Our target is an OmpR/PhoB-type domain-containing protein from Pseudomonas: MIVDKKTSTLAFDLPSPVEKNNSLESLMANLQPWSFNKPECLLIGDETTINLTPTECIVLDLLASGTERVVSNEEILVRLNKDPGNYKGLRMCLSRLQAKFKKVTKGDNLFRPVRNRGYCLTQVIHPD

We start from this 85-residue minibinder: MEELLEKIAKIVKENYEEYKNLDYEDDDFGSELSFLFSLDGYVVFAGKLKSQKDVYIWLYKKGEKNPLVKILMNSLIDYYKKLND

Let's walk across the site. The target offers a greasy patch at Leu24, Leu27 and Met28, a stretch from Leu121 to Ile125, and a set of arginines: Arg69, Arg91, Arg112 and Arg115. Every structure and outcome here comes from computation, with nothing measured in an assay.

## Variant 1: positions 49 and 65

We begin with p.Leu49Phe + p.Lys65Tyr. The binder's Leu49 grazes target Arg112, while its Lys65 hydrogen-bonds to the target backbone at Leu62, Ser65 and Glu68. The bottom line is much poorer predicted binding. No reliable pose emerges. An aromatic ring may be hard to fit in either loop, but we cannot apportion the blame.

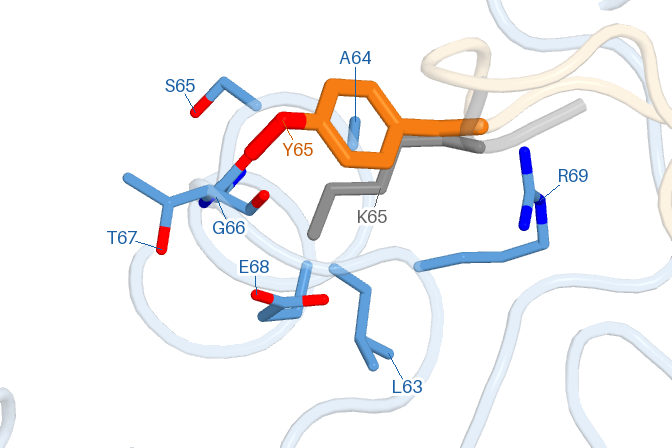
Here is p.Lys65Tyr beside target Leu63 through Arg69, with the old side chain gray, the new one orange and the target blue. These views use one predicted model apiece and draw its polar contacts as dashes; the text counts only contacts that most of the models share.

## Variant 2: position 60

Next comes p.Tyr60Asn, in the binder's third strand. The tyrosine rests against target Arg69 and hydrogen-bonds to the backbone of target Leu121. Make this replacement, and binding is expected to fall sharply. The binder's placement becomes uncertain; asparagine is probably too short to do both jobs.

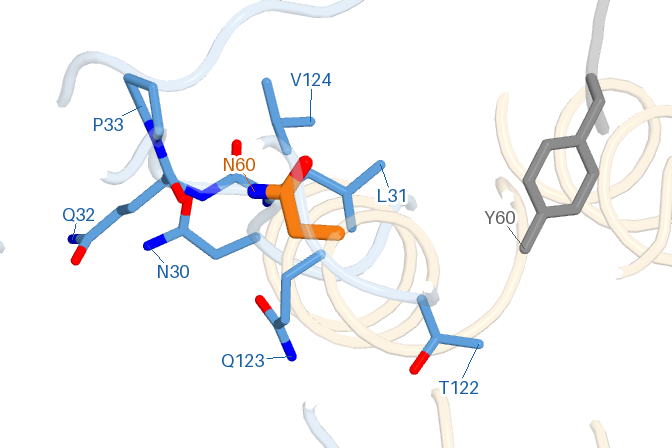
We see p.Tyr60Asn laid onto the earlier pose, near target Leu31, Thr122 and Val124.

## Variant 3: positions 58 and 60

In p.Trp58His + p.Tyr60Met, we replace that same tyrosine and a nearby tryptophan that lies against target Thr122. The predicted effect on affinity is strongly detrimental. There is no trustworthy pose. The strand may need its large rings, though histidine's share is unresolved.

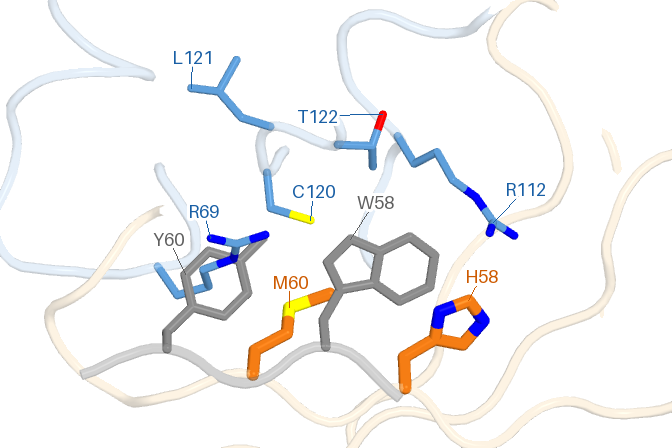
This is p.Trp58His + p.Tyr60Met, with target Arg69, Leu121 and Thr122.

## Variant 4: position 70

Now take p.Lys70Leu, in the fourth strand. The lysine pairs backbone to backbone with target Ala29 and touches target Leu31. The computed effect on binding is unfavorable. Leucine keeps those contacts, so they don't explain the decline.

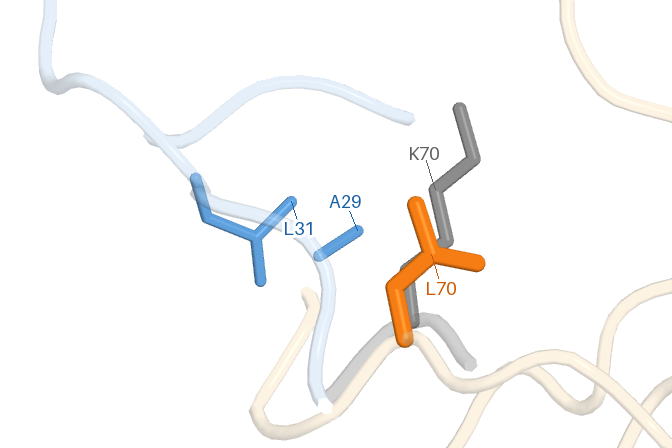
Target Ala29 and Leu31 appear beside p.Lys70Leu.

## Variant 5: position 56

With p.Tyr56Glu, we change a third-strand residue that has no steady target partner. The modelled interface is plausibly more stable, and this becomes the running best. Glutamate forms a salt bridge with target Arg112, and binder Leu33 gains a backbone hydrogen bond to target Arg115. Complementary charge is the likely reason.

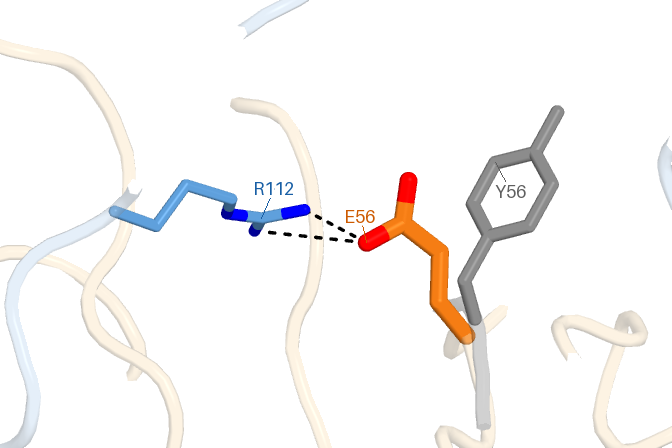
Here p.Tyr56Glu is drawn with target Arg112.

## Variant 6: position 26

Keeping Glu56, we try p.Asp26Ile, at a loop position also without steady target contact. The bottom line is far weaker predicted binding. Isoleucine finds no partner either, but the pose shifts, and binder Asp23 and Asp27 lose salt bridges to target Arg115 and Arg91, respectively. Perhaps the aspartate helps shape this loop.

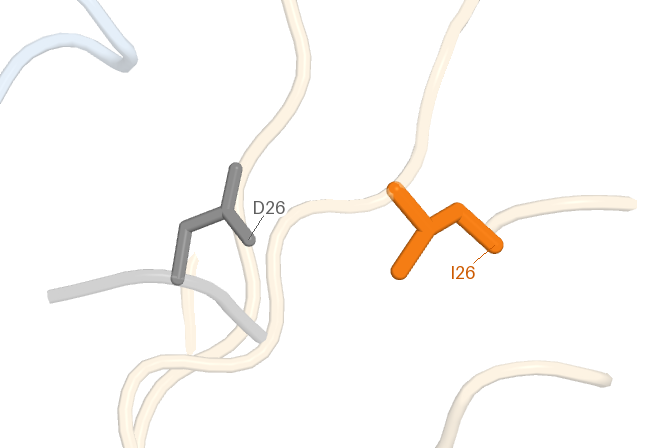
We see p.Asp26Ile, with the old binder laid onto the new pose.

## Variant 7: position 65

What about p.Lys65Ile? This loop lysine lies along target Leu62 to Arg69, donating hydrogen bonds to the backbone. Apply it, and predicted binding stays about flat, so we keep lysine. Isoleucine loses those bonds and settles against target Gly66 and Leu121; nonpolar contact may compensate.

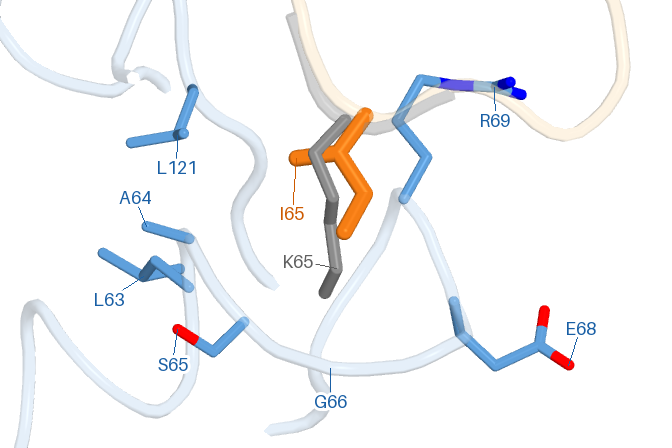
This is p.Lys65Ile among target residues including Gly66, Arg69 and Leu121.

## Variant 8: position 49

Next, p.Leu49Ala trims a loop leucine that only brushes target Asn109 and Arg112. Little effect on affinity is expected, and the running best stands. Alanine makes no lasting contact, suggesting that leucine contributes little.

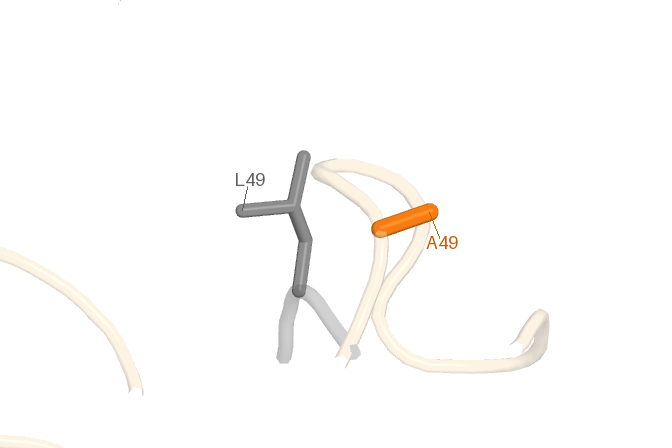
Here is p.Leu49Ala, with the old binder superimposed on the new pose.

## Variant 9: positions 58 and 70

Consider p.Trp58Ser + p.Lys70Tyr, whose original residues meet target Thr122 and Ala29, respectively. The computed effect on binding is severely detrimental. Tyrosine preserves the backbone pairing, but serine scarcely reaches Thr122, and the pose moves. Losing tryptophan's broad surface is a plausible cause, although neither replacement is tested alone.

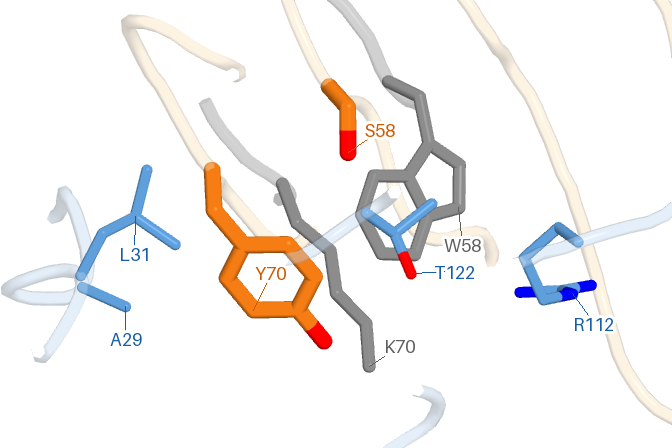
We see p.Trp58Ser + p.Lys70Tyr with target Ala29, Leu31, Arg112 and Thr122.

## Variant 10: position 28

In p.Asp28Ser, we replace a loop aspartate that forms a salt bridge with target Arg91. The modelled interface is plausibly far less stable. No dependable pose remains. Neutral serine may give up useful attraction, or support for the loop's shape.

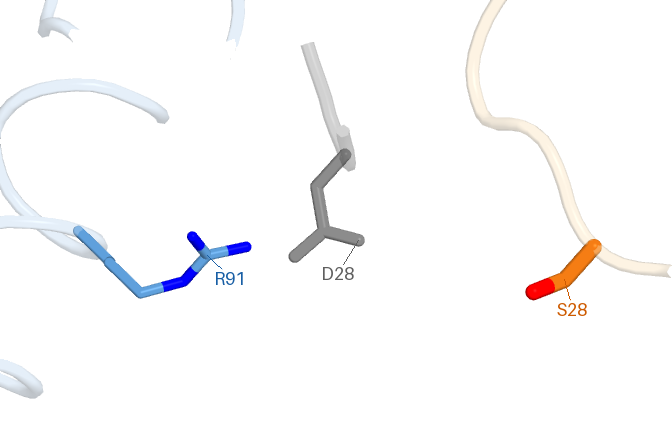
Here p.Asp28Ser is laid onto the earlier pose beside target Arg91.

## Variant 11: position 71

Now for p.Ile71Trp, where the fourth strand nestles against target Leu27 and Met28. The bottom line is much poorer predicted binding. The binder cannot be placed with confidence, possibly because tryptophan is too bulky for this patch.

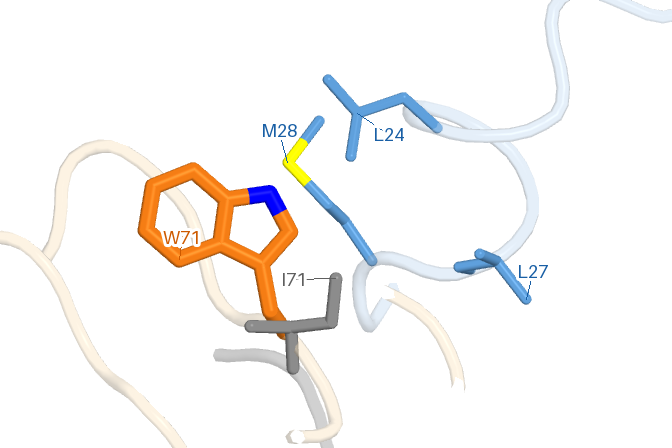
This is p.Ile71Trp on the earlier pose, with target Leu24, Leu27 and Met28.

## Variant 12: position 45

With p.Phe45Tyr, we add a hydroxyl to a second-strand ring touching target Arg69 and Val114. Make this replacement, and predicted binding goes up, so we carry it forward. Tyrosine keeps both contacts and adds a hydrogen bond to Arg69, which probably accounts for the gain.

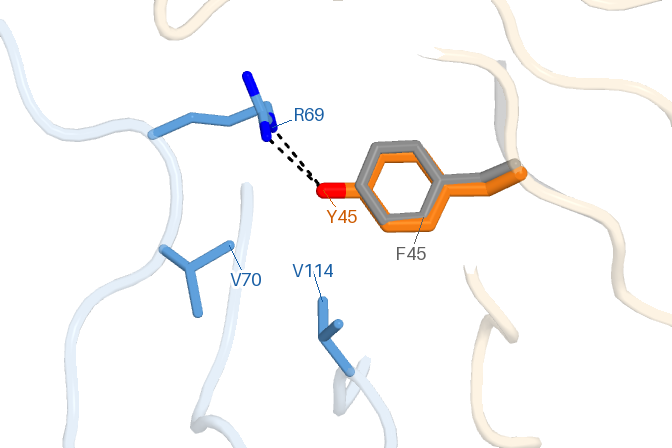
Target Arg69, Val70 and Val114 appear with p.Phe45Tyr.

## Variant 13: positions 43 and 49

Next is p.Val43Asp + p.Leu49Glu. The second-strand valine just skims target Arg69, as the loop leucine does target Asn109 and Arg112. The expected effect on affinity is beneficial, and both join the running best. Binder Asp43 makes a salt bridge with Arg69, while binder Glu49 makes one with Arg112 and hydrogen-bonds to Asn109. Acids seem to suit these basic surroundings, though we cannot credit either alone.

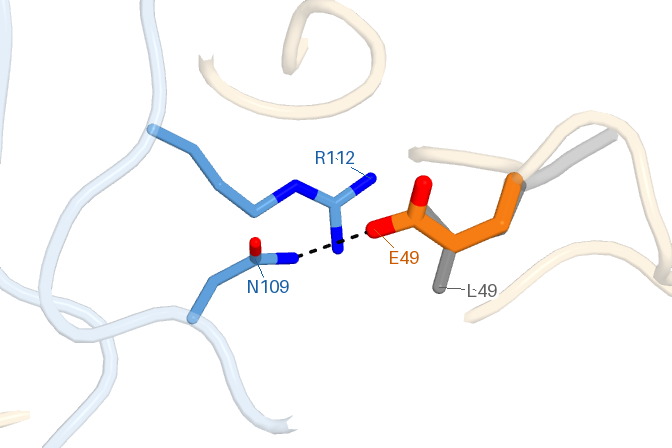
Here is p.Leu49Glu with target Asn109 and Arg112.

## Variant 14: positions 33 and 56

Take p.Leu33Ala + p.Glu56Ala. The first-strand leucine leans on target Arg112 and pairs with the target backbone at Pro113 and Arg115; the glutamate has its salt bridge to Arg112. The computed effect on binding is detrimental. That bridge disappears, as does the backbone bond to Arg115, and either loss could matter.

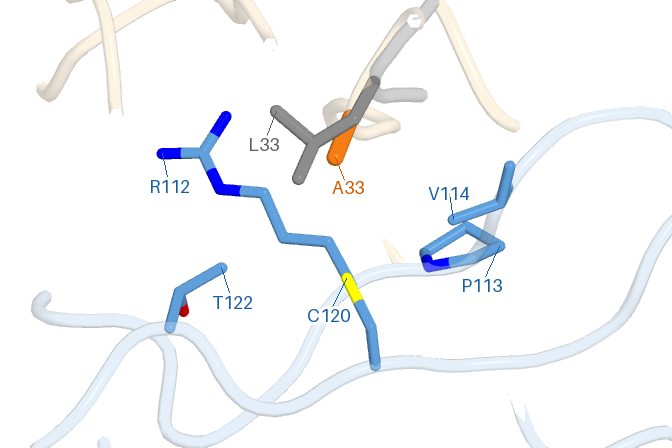
We see p.Leu33Ala near target Arg112, Pro113 and Val114.

## Variant 15: position 67

In p.Pro67Ser, we replace a loop proline tucked against target Leu31, Thr122, Gln123 and Val124. The modelled interface is plausibly much less stable. Serine merely grazes target Arg69, and binder Asp43 and Tyr45 lose their bonds to that arginine. Proline's rigid ring likely both fills space and sets the loop's shape.

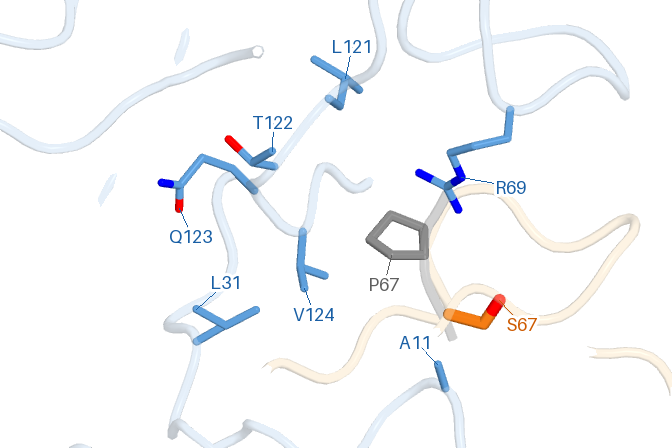
This is p.Pro67Ser with target Leu31, Arg69 and Leu121 through Val124.

## Variant 16: position 27

Now consider p.Asp27Gln, where a loop aspartate lightly touches target Arg91 and Pro113. The bottom line is essentially unchanged predicted binding, so aspartate stays. Glutamine hydrogen-bonds to Arg91 and rests on Pro113, while binder Ser31 loses a hydrogen bond to target Arg112. These changes may cancel.

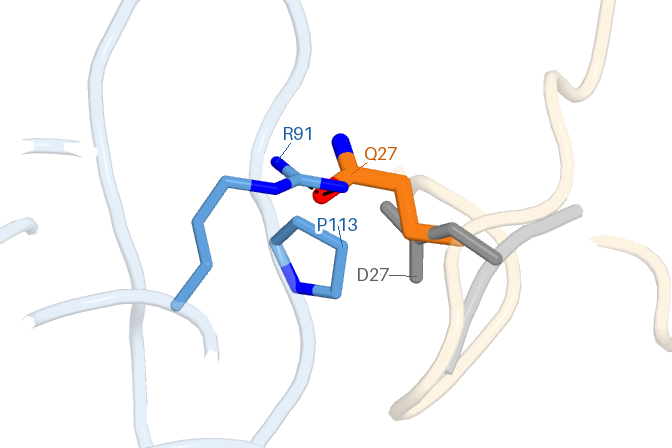
Target Arg91 and Pro113 are drawn beside p.Asp27Gln.

## Variant 17: position 67

With p.Pro67Thr, we return to the proline against target Leu31 and Thr122 through Val124. Apply it, and binding is expected to drop steeply. Threonine holds no steady contact, and binder Tyr45 loses its hydrogen bond to target Arg69. Like serine, it probably cannot supply the ring's shape and rigidity.

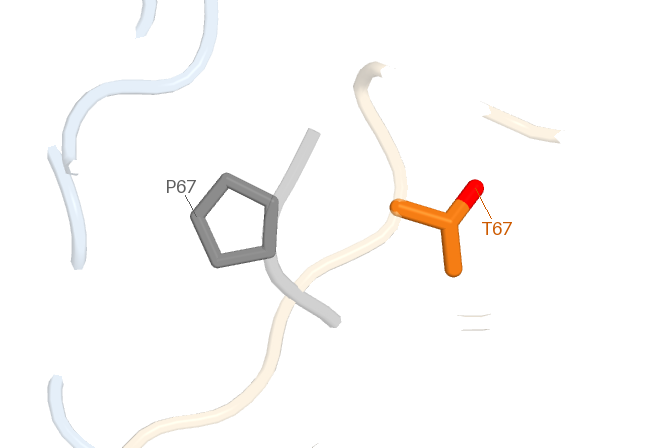
Here is p.Pro67Thr, with the old binder laid onto the new pose.

## What the predictions favor

The overall best carries p.Val43Asp + p.Phe45Tyr + p.Leu49Glu + p.Tyr56Glu, with a confidently modelled interface and far better predicted binding than the start: MEELLEKIAKIVKENYEEYKNLDYEDDDFGSELSFLFSLDGYDVYAGKEKSQKDVEIWLYKKGEKNPLVKILMNSLIDYYKKLND

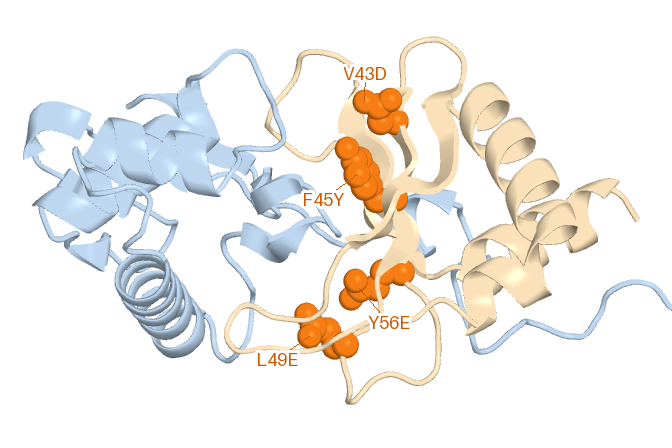
The whole complex shows the target in pale blue and the binder in pale orange, with side chains that differ from the start as orange spheres.

So what does this target want? The predictions favor partners for its arginines: an acid at binder position 43 and tyrosine at 45 for target Arg69, and acids at 49 and 56 for target Arg112. Remember that the acids at 43 and 49 are only tested together.

They also favor keeping the binder's large aromatics at 58 and 60, with clearer evidence for Tyr60, along with rigid Pro67, Lys70 and compact, nonpolar Ile71. Binder Phe29 and the backbone of Leu33 sit in the interface too, though their contributions are never isolated. Positions 27, 49 and 65 tolerate some change.

As for what to avoid in the binder, the predictions argue against tryptophan at 71, small polar residues at 60 or 67, and giving up Asp26 or Asp28. Even a residue without a steady target contact may be holding its neighbors in place.